Scientist: A leucine sits between two acidic residues in a loop of our target, an anti-sigma factor antagonist from Pseudomonadota. The binder facing it is an antibody Fv, numbered sequentially along each chain.

The target sequence is: MKIETKEVNDIVIFELDGEVDLETSPTLRKNLLKHVNVGKSVIVGMNGVAYIDSSGIASLVEAYQTSRRNSSGFVLAAISDSAMRVLQLARLDKVFTIQATIDDAVRSLNS

The starting antibody is: VH: QITLKESGPTLVKPTQTLTLTCTFSGFSLSTSRVYASWIRQPPGKALEWLALISRSDTTLNNPSLKSRLTVTKDTSKNQVVLTMTNMDPVDTATYYCARIAGPISLDYWGQGTLVTVSS VL: DIQMTQSPSSLSTSVGDRVTITCRASQGILIFLAWYQQKPGKAPKLLIYEASSLQSGVASRFSGSGSGTDFTFTISSLQPEDVATYFCQQFMGGQFTFGQGTKLEIK

Folding the sequences together gives this model.
Amino acid sequence: MKIETKEVNDIVIFELDGEVDLETSPTLRKNLLKHVNVGKSVIVGMNGVAYIDSSGIASLVEAYQTSRRNSSGFVLAAISDSAMRVLQLARLDKVFTIQATIDDAVRSLNS
Amino acid sequence: QITLKESGPTLVKPTQTLTLTCTFSGFSLSTSRVYASWIRQPPGKALEWLALISRSDTTLNNPSLKSRLTVTKDTSKNQVVLTMTNMDPVDTATYYCARIAGPISLDYWGQGTLVTVSS
Amino acid sequence: DIQMTQSPSSLSTSVGDRVTITCRASQGILIFLAWYQQKPGKAPKLLIYEASSLQSGVASRFSGSGSGTDFTFTISSLQPEDVATYFCQQFMGGQFTFGQGTKLEIK
Repeated sequence: MKIETKEVNDIVIFELDGEVDLETSPTLRKNLLKHVNVGKSVIVGMNGVAYIDSSGIASLVEAYQTSRRNSSGFVLAAISDSAMRVLQLARLDKVFTIQATIDDAVRSLNS
Repeated sequence: QITLKESGPTLVKPTQTLTLTCTFSGFSLSTSRVYASWIRQPPGKALEWLALISRSDTTLNNPSLKSRLTVTKDTSKNQVVLTMTNMDPVDTATYYCARIAGPISLDYWGQGTLVTVSS
Repeated sequence: DIQMTQSPSSLSTSVGDRVTITCRASQGILIFLAWYQQKPGKAPKLLIYEASSLQSGVASRFSGSGSGTDFTFTISSLQPEDVATYFCQQFMGGQFTFGQGTKLEIK
């Protein structure tokens, strides 16, 4: 899995490519918590995520919960069909803020 | 066609180091999202997960046993090795190796090997 | 860590009966629960993954449901070969944990 990170003002944009699994989730978790712990808003671009398991879902949920405690934004963007199916089975599609594109996610946090 | 088999000593003394080998066939640990895992079951008790290893030698160990466990692999021999230090009679159990593939669940298991820790 | 509690601990019933076993997680695990069958002296066999998905080659009389903390495993019509201990298993929070098991016997 590759993680590209870009920061614009206090918004950190992650672009993920590959699989989010047992091997890669600890790195994702550390990167997400680094920013949400200090109150930055986070966008997770998932266009390149073809596979996500419970370890990946747990990392996203923990980051989401931390962002809520710190009153910062947490947005998922450009979710693949396969990742969306996993979120829907877990009923997290109604919990996360989900935008079609990273640009949409940026606009939603700047308004 | 997917098989796993545990091998190693069946009797160890307290304080000794246990080394178990899992030999497998019908799959490769060089595939993404495929892991080998070790699990144990004390007689009459619940299963306890020990550790797993990935294709890139990334390991995840049960936190309660972390300092005692080492998992290594030899992909050319289709083997995964568990090393567990400072054995104690409470570690008497059947030790299994198993595969994780796709969903995080243990889809193929070896037959297990009983390891008795006794003076 | 996340603890799994199964109910009942044992069950004796008749061939053809519907069997229901439950697992409760100490905190939410979404759908990330599996069910295993273990016959005496044998390794566990995966029956159901992700709460409700039937593993390939497993008979359709086995099913699972639930999400969050409460999960149910069902055998629609008990067969003689279903005598075994059944375990649930979760993976969230970085480790596998198993229920204590439900021993199923035939009257």

What does the site look like?

Colleague: That leucine is target L22, with E19, D21 and E23 around it and Y51 and D53 in another loop. The heavy chain covers this region, while the light chain mainly faces the target's helices, around S54, I57, A58 and L92. All structures and binding effects here are computed, not measured. Each mutant is compared with the template, the best design so far.

Scientist: What happens with heavy P to G at position 103?

Colleague: It is expected to hurt. This CDR-H3 proline has no steady target contact, and the mutant cannot be placed reliably, so contacts don't explain the result.

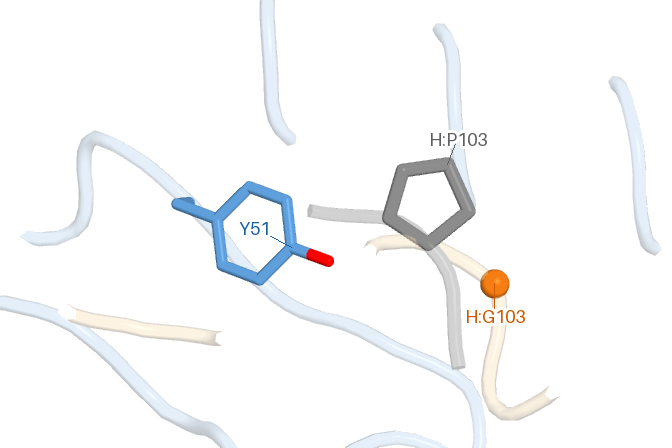
Heavy P to G at position 103 near target Y51, with the old side chain gray, the new one orange and target residues blue. Throughout, dashed lines are the polar contacts of just the one model drawn; the text follows the consensus of the predictions, so the two can differ.

Scientist: How about heavy Y to I at position 35, with light F to V at 91 and M to S at 92?

Colleague: That is expected to hurt badly. In the template, heavy Y35 hydrogen-bonds to the backbone of target L22, heavy Y35 and light F91 both press against that leucine, and light M92 meets target A58. The mutant's pose is uncertain, but smaller side chains may leave these nonpolar surfaces poorly covered.

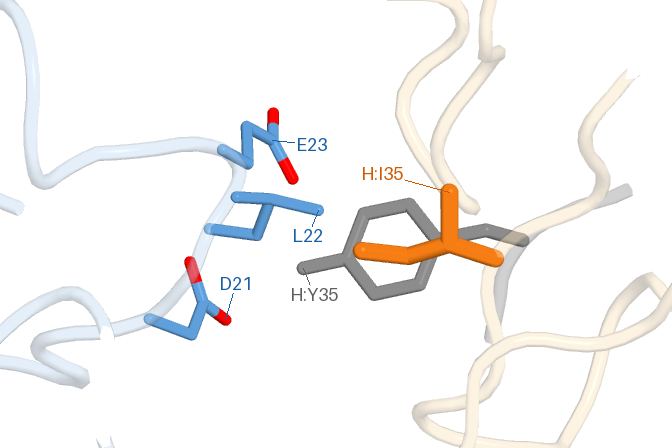
Heavy Y to I at position 35, with target D21, L22 and E23.

Scientist: And light F to T at position 32, alone?

Colleague: This single mutation is expected to hurt greatly. The CDR-L1 ring lies against target S54 and I57, and without it no dependable binding arrangement emerges. Threonine is probably too small to cover that stretch of helix.

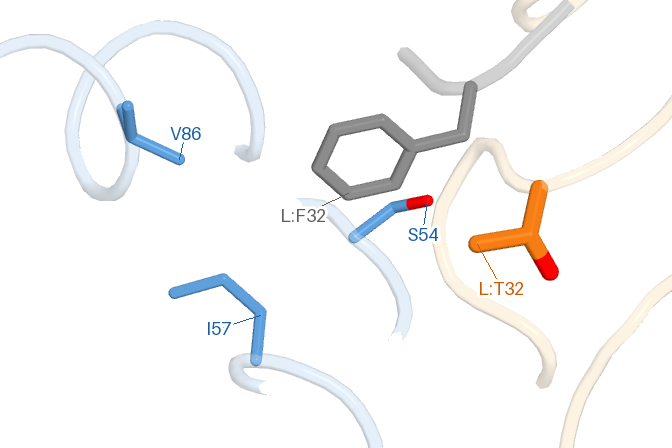
Light F to T at position 32, with target S54, I57 and V86.

Scientist: Suppose we combine heavy Y to A at position 35, S to R at 54 and I to L at 104 with light F to V at 32?

Colleague: Together they are expected to hurt severely. The original residues touch both target loops and a helix, and the mutant has no clear placement. Losing the light-chain ring is a plausible cause, but no mutation is isolated.

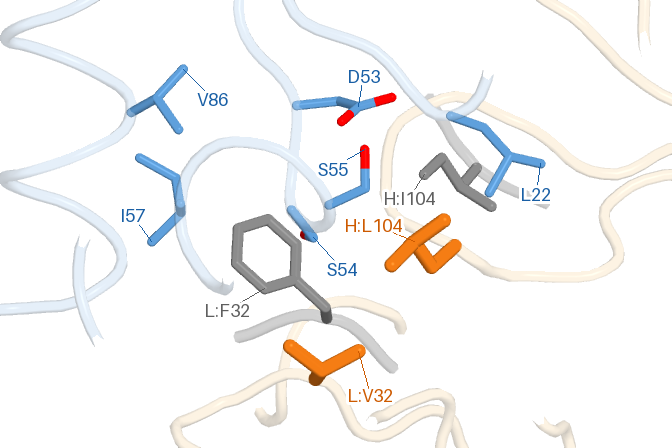
Heavy I to L at position 104 and light F to V at 32, with target L22, D53, S54 and I57.

Scientist: What about just heavy S to N at position 54?

Colleague: It is expected to hurt a lot. This CDR-H2 serine sits against target E23 and hydrogen-bonds to it. Asparagine can also donate hydrogen bonds, so its size or geometry may be the trouble, though the pose is too uncertain to tell.

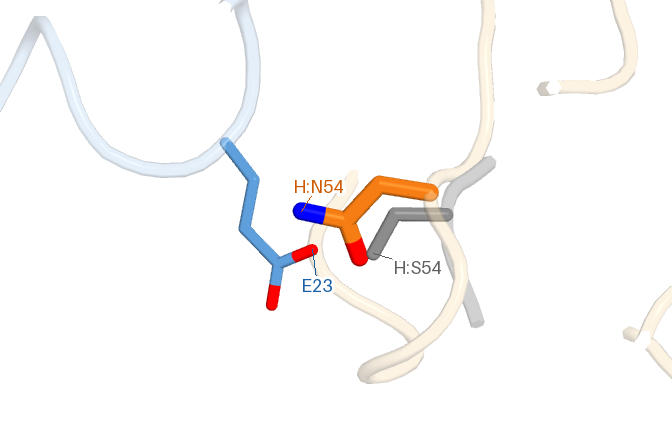
Heavy S to N at position 54 beside target E23, with the mutant laid onto the template's pose.

Scientist: Take heavy R to K at position 33 and Y to A at 35, plus light L to V at 30 and F to H at 91.

Colleague: The set is expected to hurt. In the template, heavy R33 forms a salt bridge with target E19, the two aromatics flank target L22, and light L30 touches target L92. With no trustworthy mutant structure, the cause stays open.

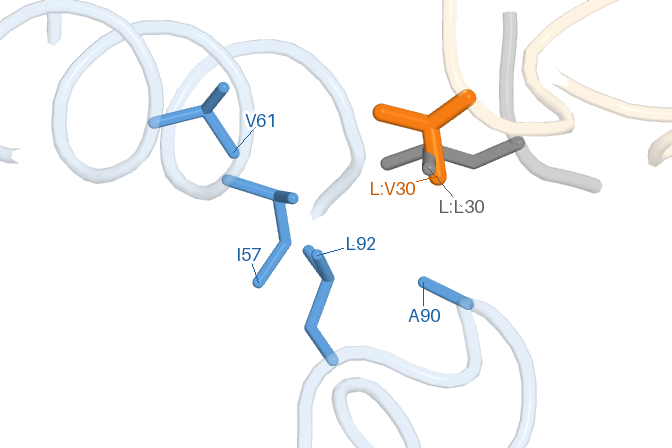
Light L to V at position 30, with target I57, V61, A90 and L92.

Scientist: What does light M to F at position 92 do?

Colleague: It is expected to help, and this mutant becomes the template. The CDR-L3 methionine reaches only target A58, whereas phenylalanine also meets I57 and V61. Its broad ring seems to suit this hydrophobic helix face, although light F91 loses touch with target S55.

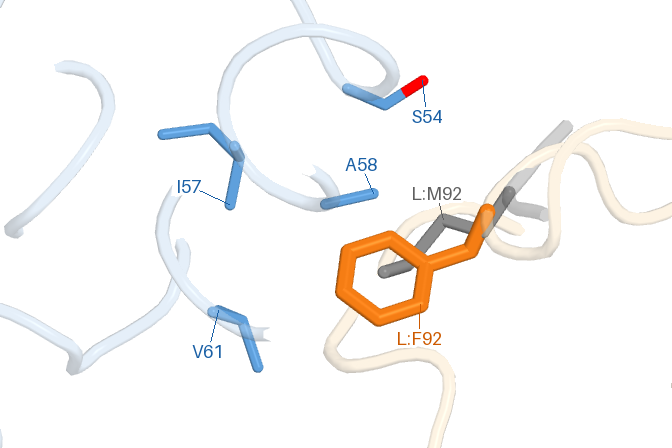
Light M to F at position 92, with target I57, A58 and V61.

Scientist: And heavy R to S at position 55, S to D at 56 and L to E at 60?

Colleague: These CDR-H2 mutations are expected to hurt. Heavy S55 gains hydrogen bonds to target E23, but heavy D56 puts a negative charge beside that glutamate, and heavy E60 only grazes target P26. Repulsion may outweigh the new bonds.

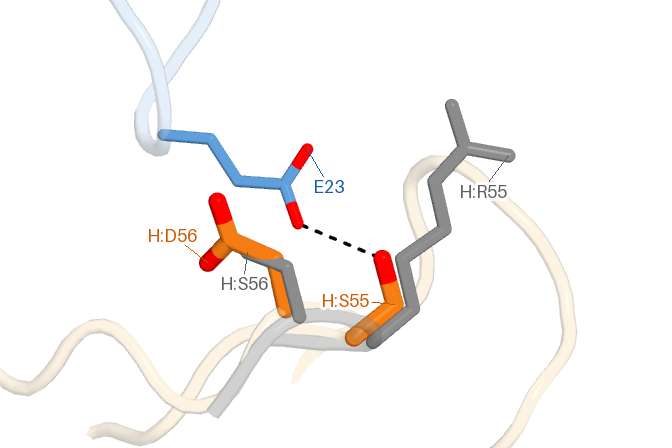
Heavy R to S at position 55 and S to D at 56, with target E23.

Scientist: What of heavy S to T at position 105 and L to F at 106, with light F to Y at 91 and F to M at 92?

Colleague: Little change is expected, so the template stays. Neither heavy position contacts the target steadily. Light Y91 keeps its backbone hydrogen bond to target S54 but leaves L22, and light M92 again reaches only target A58. The contacts don't show what offsets those losses.

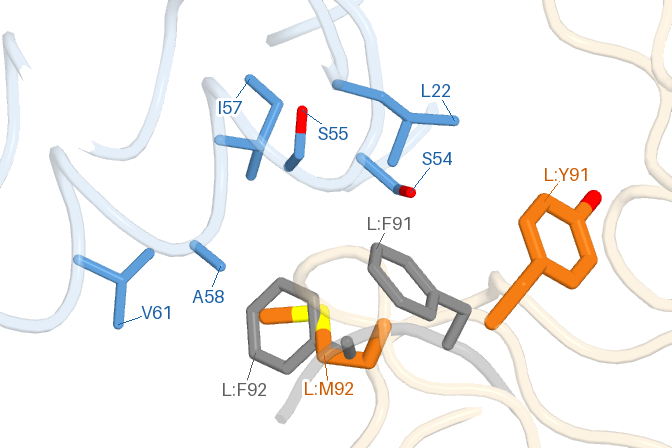
Light F to Y at position 91 and F to M at 92, with target L22, S54 and A58.

Scientist: How does heavy P to G at position 103 fare on this template?

Colleague: Again it is expected to hurt. Proline only brushes target Y51, and glycine makes no lasting contact. Extra loop flexibility may be costly when nothing is gained in return.

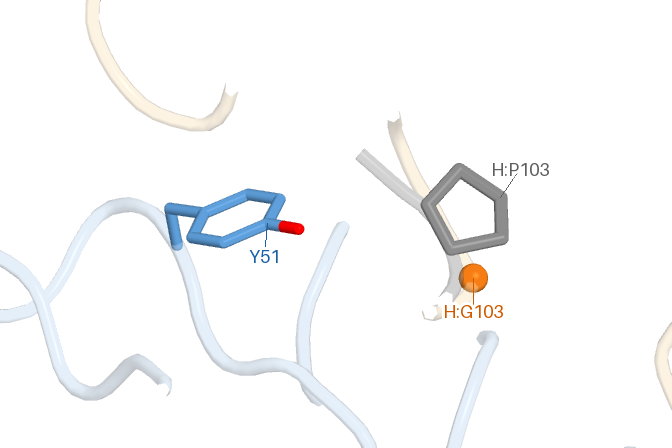
Heavy P to G at position 103, with target Y51.

Scientist: And heavy R to K at position 33 by itself?

Colleague: The swap is expected to hurt. Lysine in CDR-H1 keeps the salt bridge to target E19 and adds one to D21, but loses arginine's packing against target Y51. Arginine's flat guanidinium group may offer a fit that charge alone cannot.

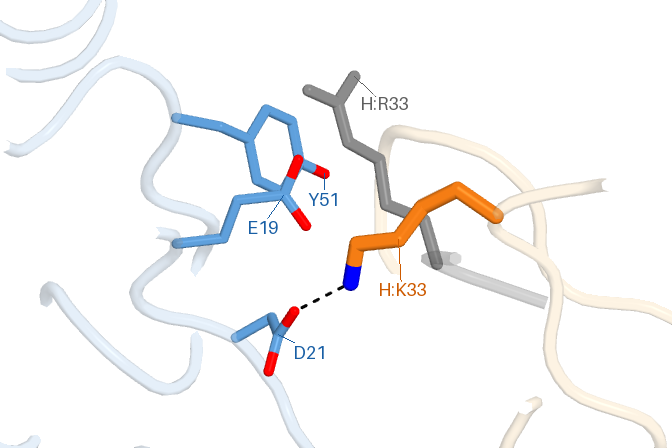
Heavy R to K at position 33, with target E19, D21 and Y51.

Scientist: Consider heavy S to H at position 54, with light F to W at 91 and F to Y at 92.

Colleague: That mutant is expected to hurt the design badly. Heavy H54 still bonds to target E23, and light W91 lies against target L22, S54 and S55. Light Y92 keeps target A58 but loses I57 and V61. Any of these mutations could contribute.

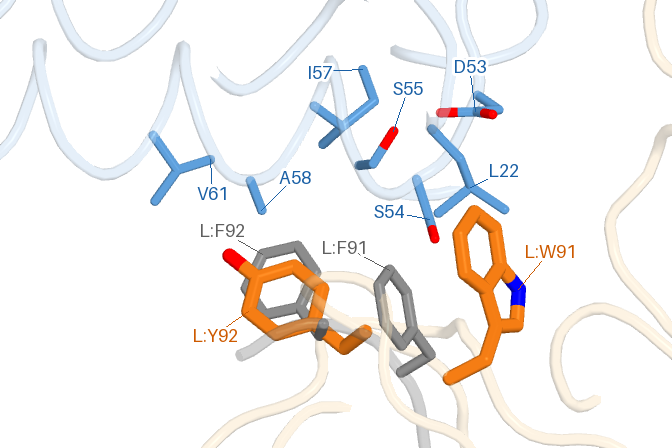
Light F to W at position 91 and F to Y at 92, with target L22, S54, I57 and A58.

Scientist: What about heavy S to H at position 54 without the others?

Colleague: Even alone it is expected to hurt greatly. The hydrogen bond and packing with target E23 persist, so contacts don't explain it. Taken with asparagine, this suggests the position needs a small side chain.

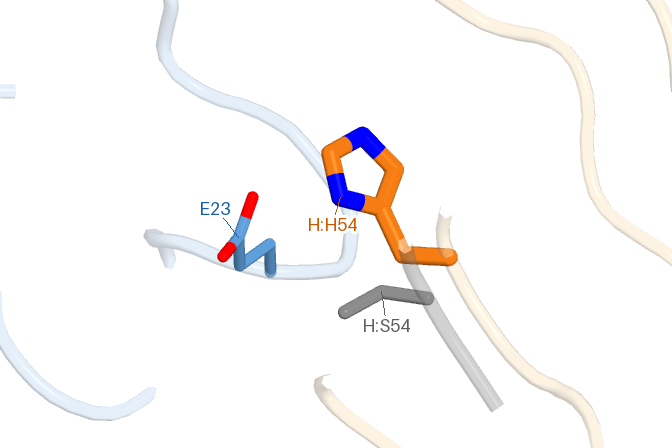
Heavy S to H at position 54, with target E23.

Scientist: How about heavy Y to W at position 35, R to H at 55 and I to R at 104?

Colleague: They are expected to hurt severely, and no convincing pose emerges. In the template, heavy Y35 hydrogen-bonds to target D21 and the L22 backbone, while heavy I104 rests on target L22, D53 and S55. Heavy R55 hardly reaches the target. Added bulk and charge around that leucine may fit poorly.

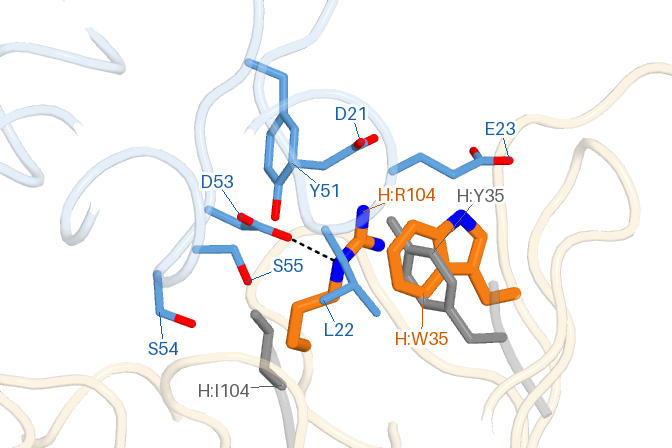
Heavy Y to W at position 35 and I to R at 104, with target D21, L22 and D53.

Scientist: And heavy Y to A at position 35 and I to V at 104, with light F to L at 91?

Colleague: This too is expected to hurt a great deal. Heavy A35 loses tyrosine's hydrogen bonds, heavy V104 loses target S55, and light L91 no longer meets target L22. Heavy L52 and I100 pick up contact with that leucine, apparently without making up the difference.

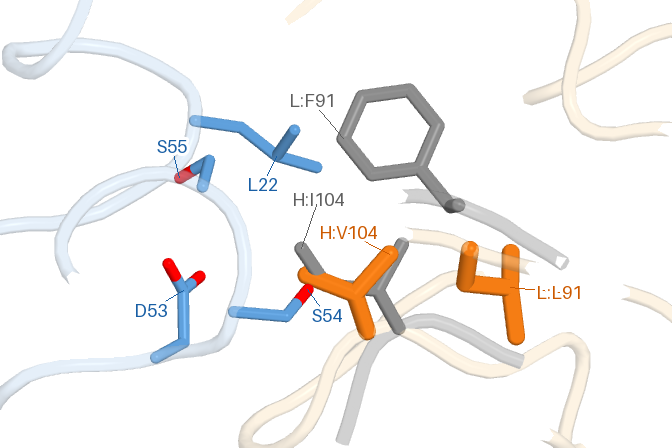
Heavy I to V at position 104 and light F to L at 91, with target L22, D53 and S55.

Scientist: What comes of heavy S to A at position 32 and G to D at 102, with light F to W at 32 and F to Y at 91?

Colleague: The combination is expected to help, and it becomes the template. Heavy D102 packs against and hydrogen-bonds to target Y51, where glycine offers only a backbone bond. Light W32 keeps target S54 and trades I57 and A90 for V86. Light Y91 retains its backbone bond but leaves target L22, and heavy A32 just skims target E19. Better coverage of target Y51 and V86 may be responsible, but no single mutation earns the credit.

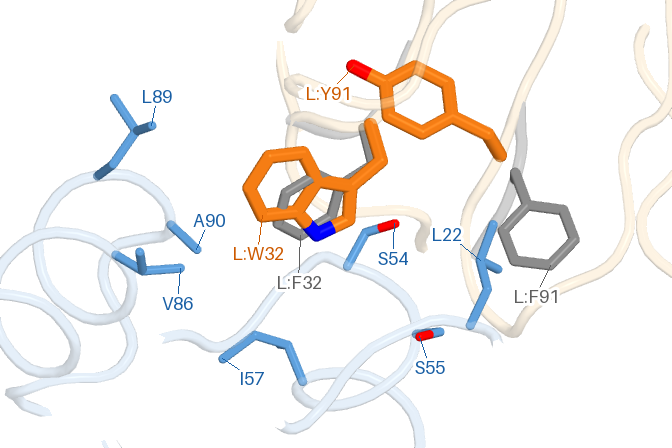
Light F to W at position 32 and F to Y at 91, with target S54, I57 and V86.

Scientist: And heavy L to F at position 60, P to G at 103 and I to L at 104?

Colleague: They are expected to help, and all enter the template. Heavy F60 now rests against target L22, heavy L104 keeps target L22 and D53, and the backbone of heavy G103 hydrogen-bonds to target Y51. Heavy D102 loses its own bond there, and light F92 loses target I57. Glycine alone is unfavorable on earlier templates, so its effect may depend on its neighbors, or the other mutations may outweigh it.

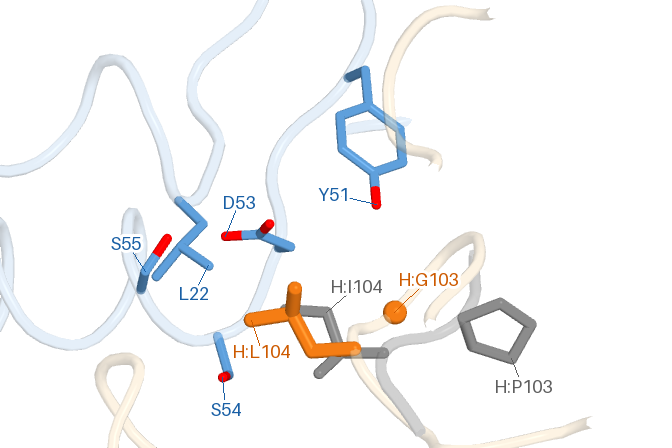
Heavy P to G at position 103 and I to L at 104, with target L22, Y51 and D53.

Scientist: What about heavy T to R at position 58, with light I to L at 31, W to Q at 32 and Y to H at 91?

Colleague: That is expected to hurt badly, so the template stands. There, light W32 spans target S54, I57, V86 and A90, whereas glutamine keeps only S54. Light L31 also loosens contact with target L89 and A90. Heavy R58 and light H91 make hydrogen bonds, and heavy R55 gains salt bridges to target E19 and D21, but these apparently cannot replace the lost hydrophobic packing.

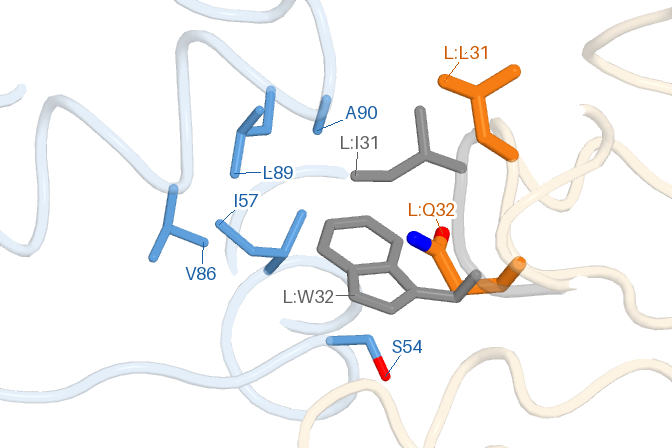
Light I to L at position 31 and W to Q at 32, with target I57, V86, L89 and A90.

Scientist: Which design comes out best?

Colleague: The current template, predicted to bind far better than the start, with a confidently modelled interface. It carries heavy A32, F60, D102, G103 and L104, and light W32, Y91 and F92.

Its sequence is: VH: QITLKESGPTLVKPTQTLTLTCTFSGFSLSTARVYASWIRQPPGKALEWLALISRSDTTFNNPSLKSRLTVTKDTSKNQVVLTMTNMDPVDTATYYCARIADGLSLDYWGQGTLVTVSS VL: DIQMTQSPSSLSTSVGDRVTITCRASQGILIWLAWYQQKPGKAPKLLIYEASSLQSGVASRFSGSGSGTDFTFTISSLQPEDVATYFCQQYFGGQFTFGQGTKLEIK

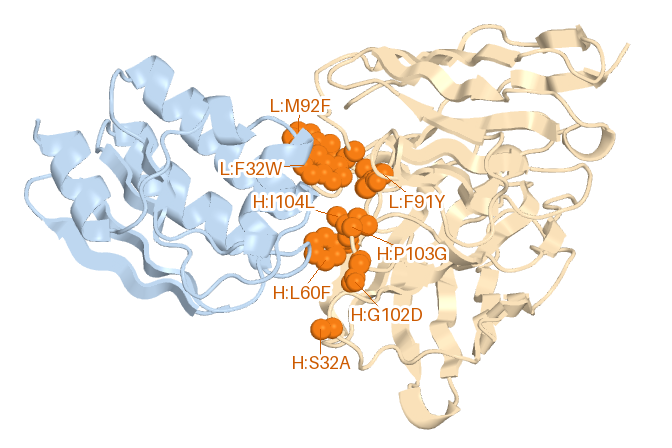
The final complex, with the target pale blue, the binder pale orange and side chains that differ from the start as orange spheres.

Scientist: So what does this target want from a binder?

Colleague: The predictions favor surrounding target L22 with aromatic and aliphatic side chains, here heavy Y35, L52, F60 and L104. For the target's acids, they favor arginine at heavy 33, pairing with target E19 while lying against Y51, and small hydroxyl side chains at heavy 54 and 56 for target E23. On the helices they favor large hydrophobic rings at light 32 and 92, supported by light L30 and I31. Backbone hydrogen bonds tie heavy G103 to target Y51, and light Y91 and G93 to target S54.

They argue against enlarging heavy S54, shrinking the ring at light 32 or swapping heavy R33 for lysine. Evidence from combined mutations also discourages replacing heavy Y35 or placing an acid beside target E23. Extra hydrogen bonds and salt bridges are no guarantee of better predicted binding when packing is lost.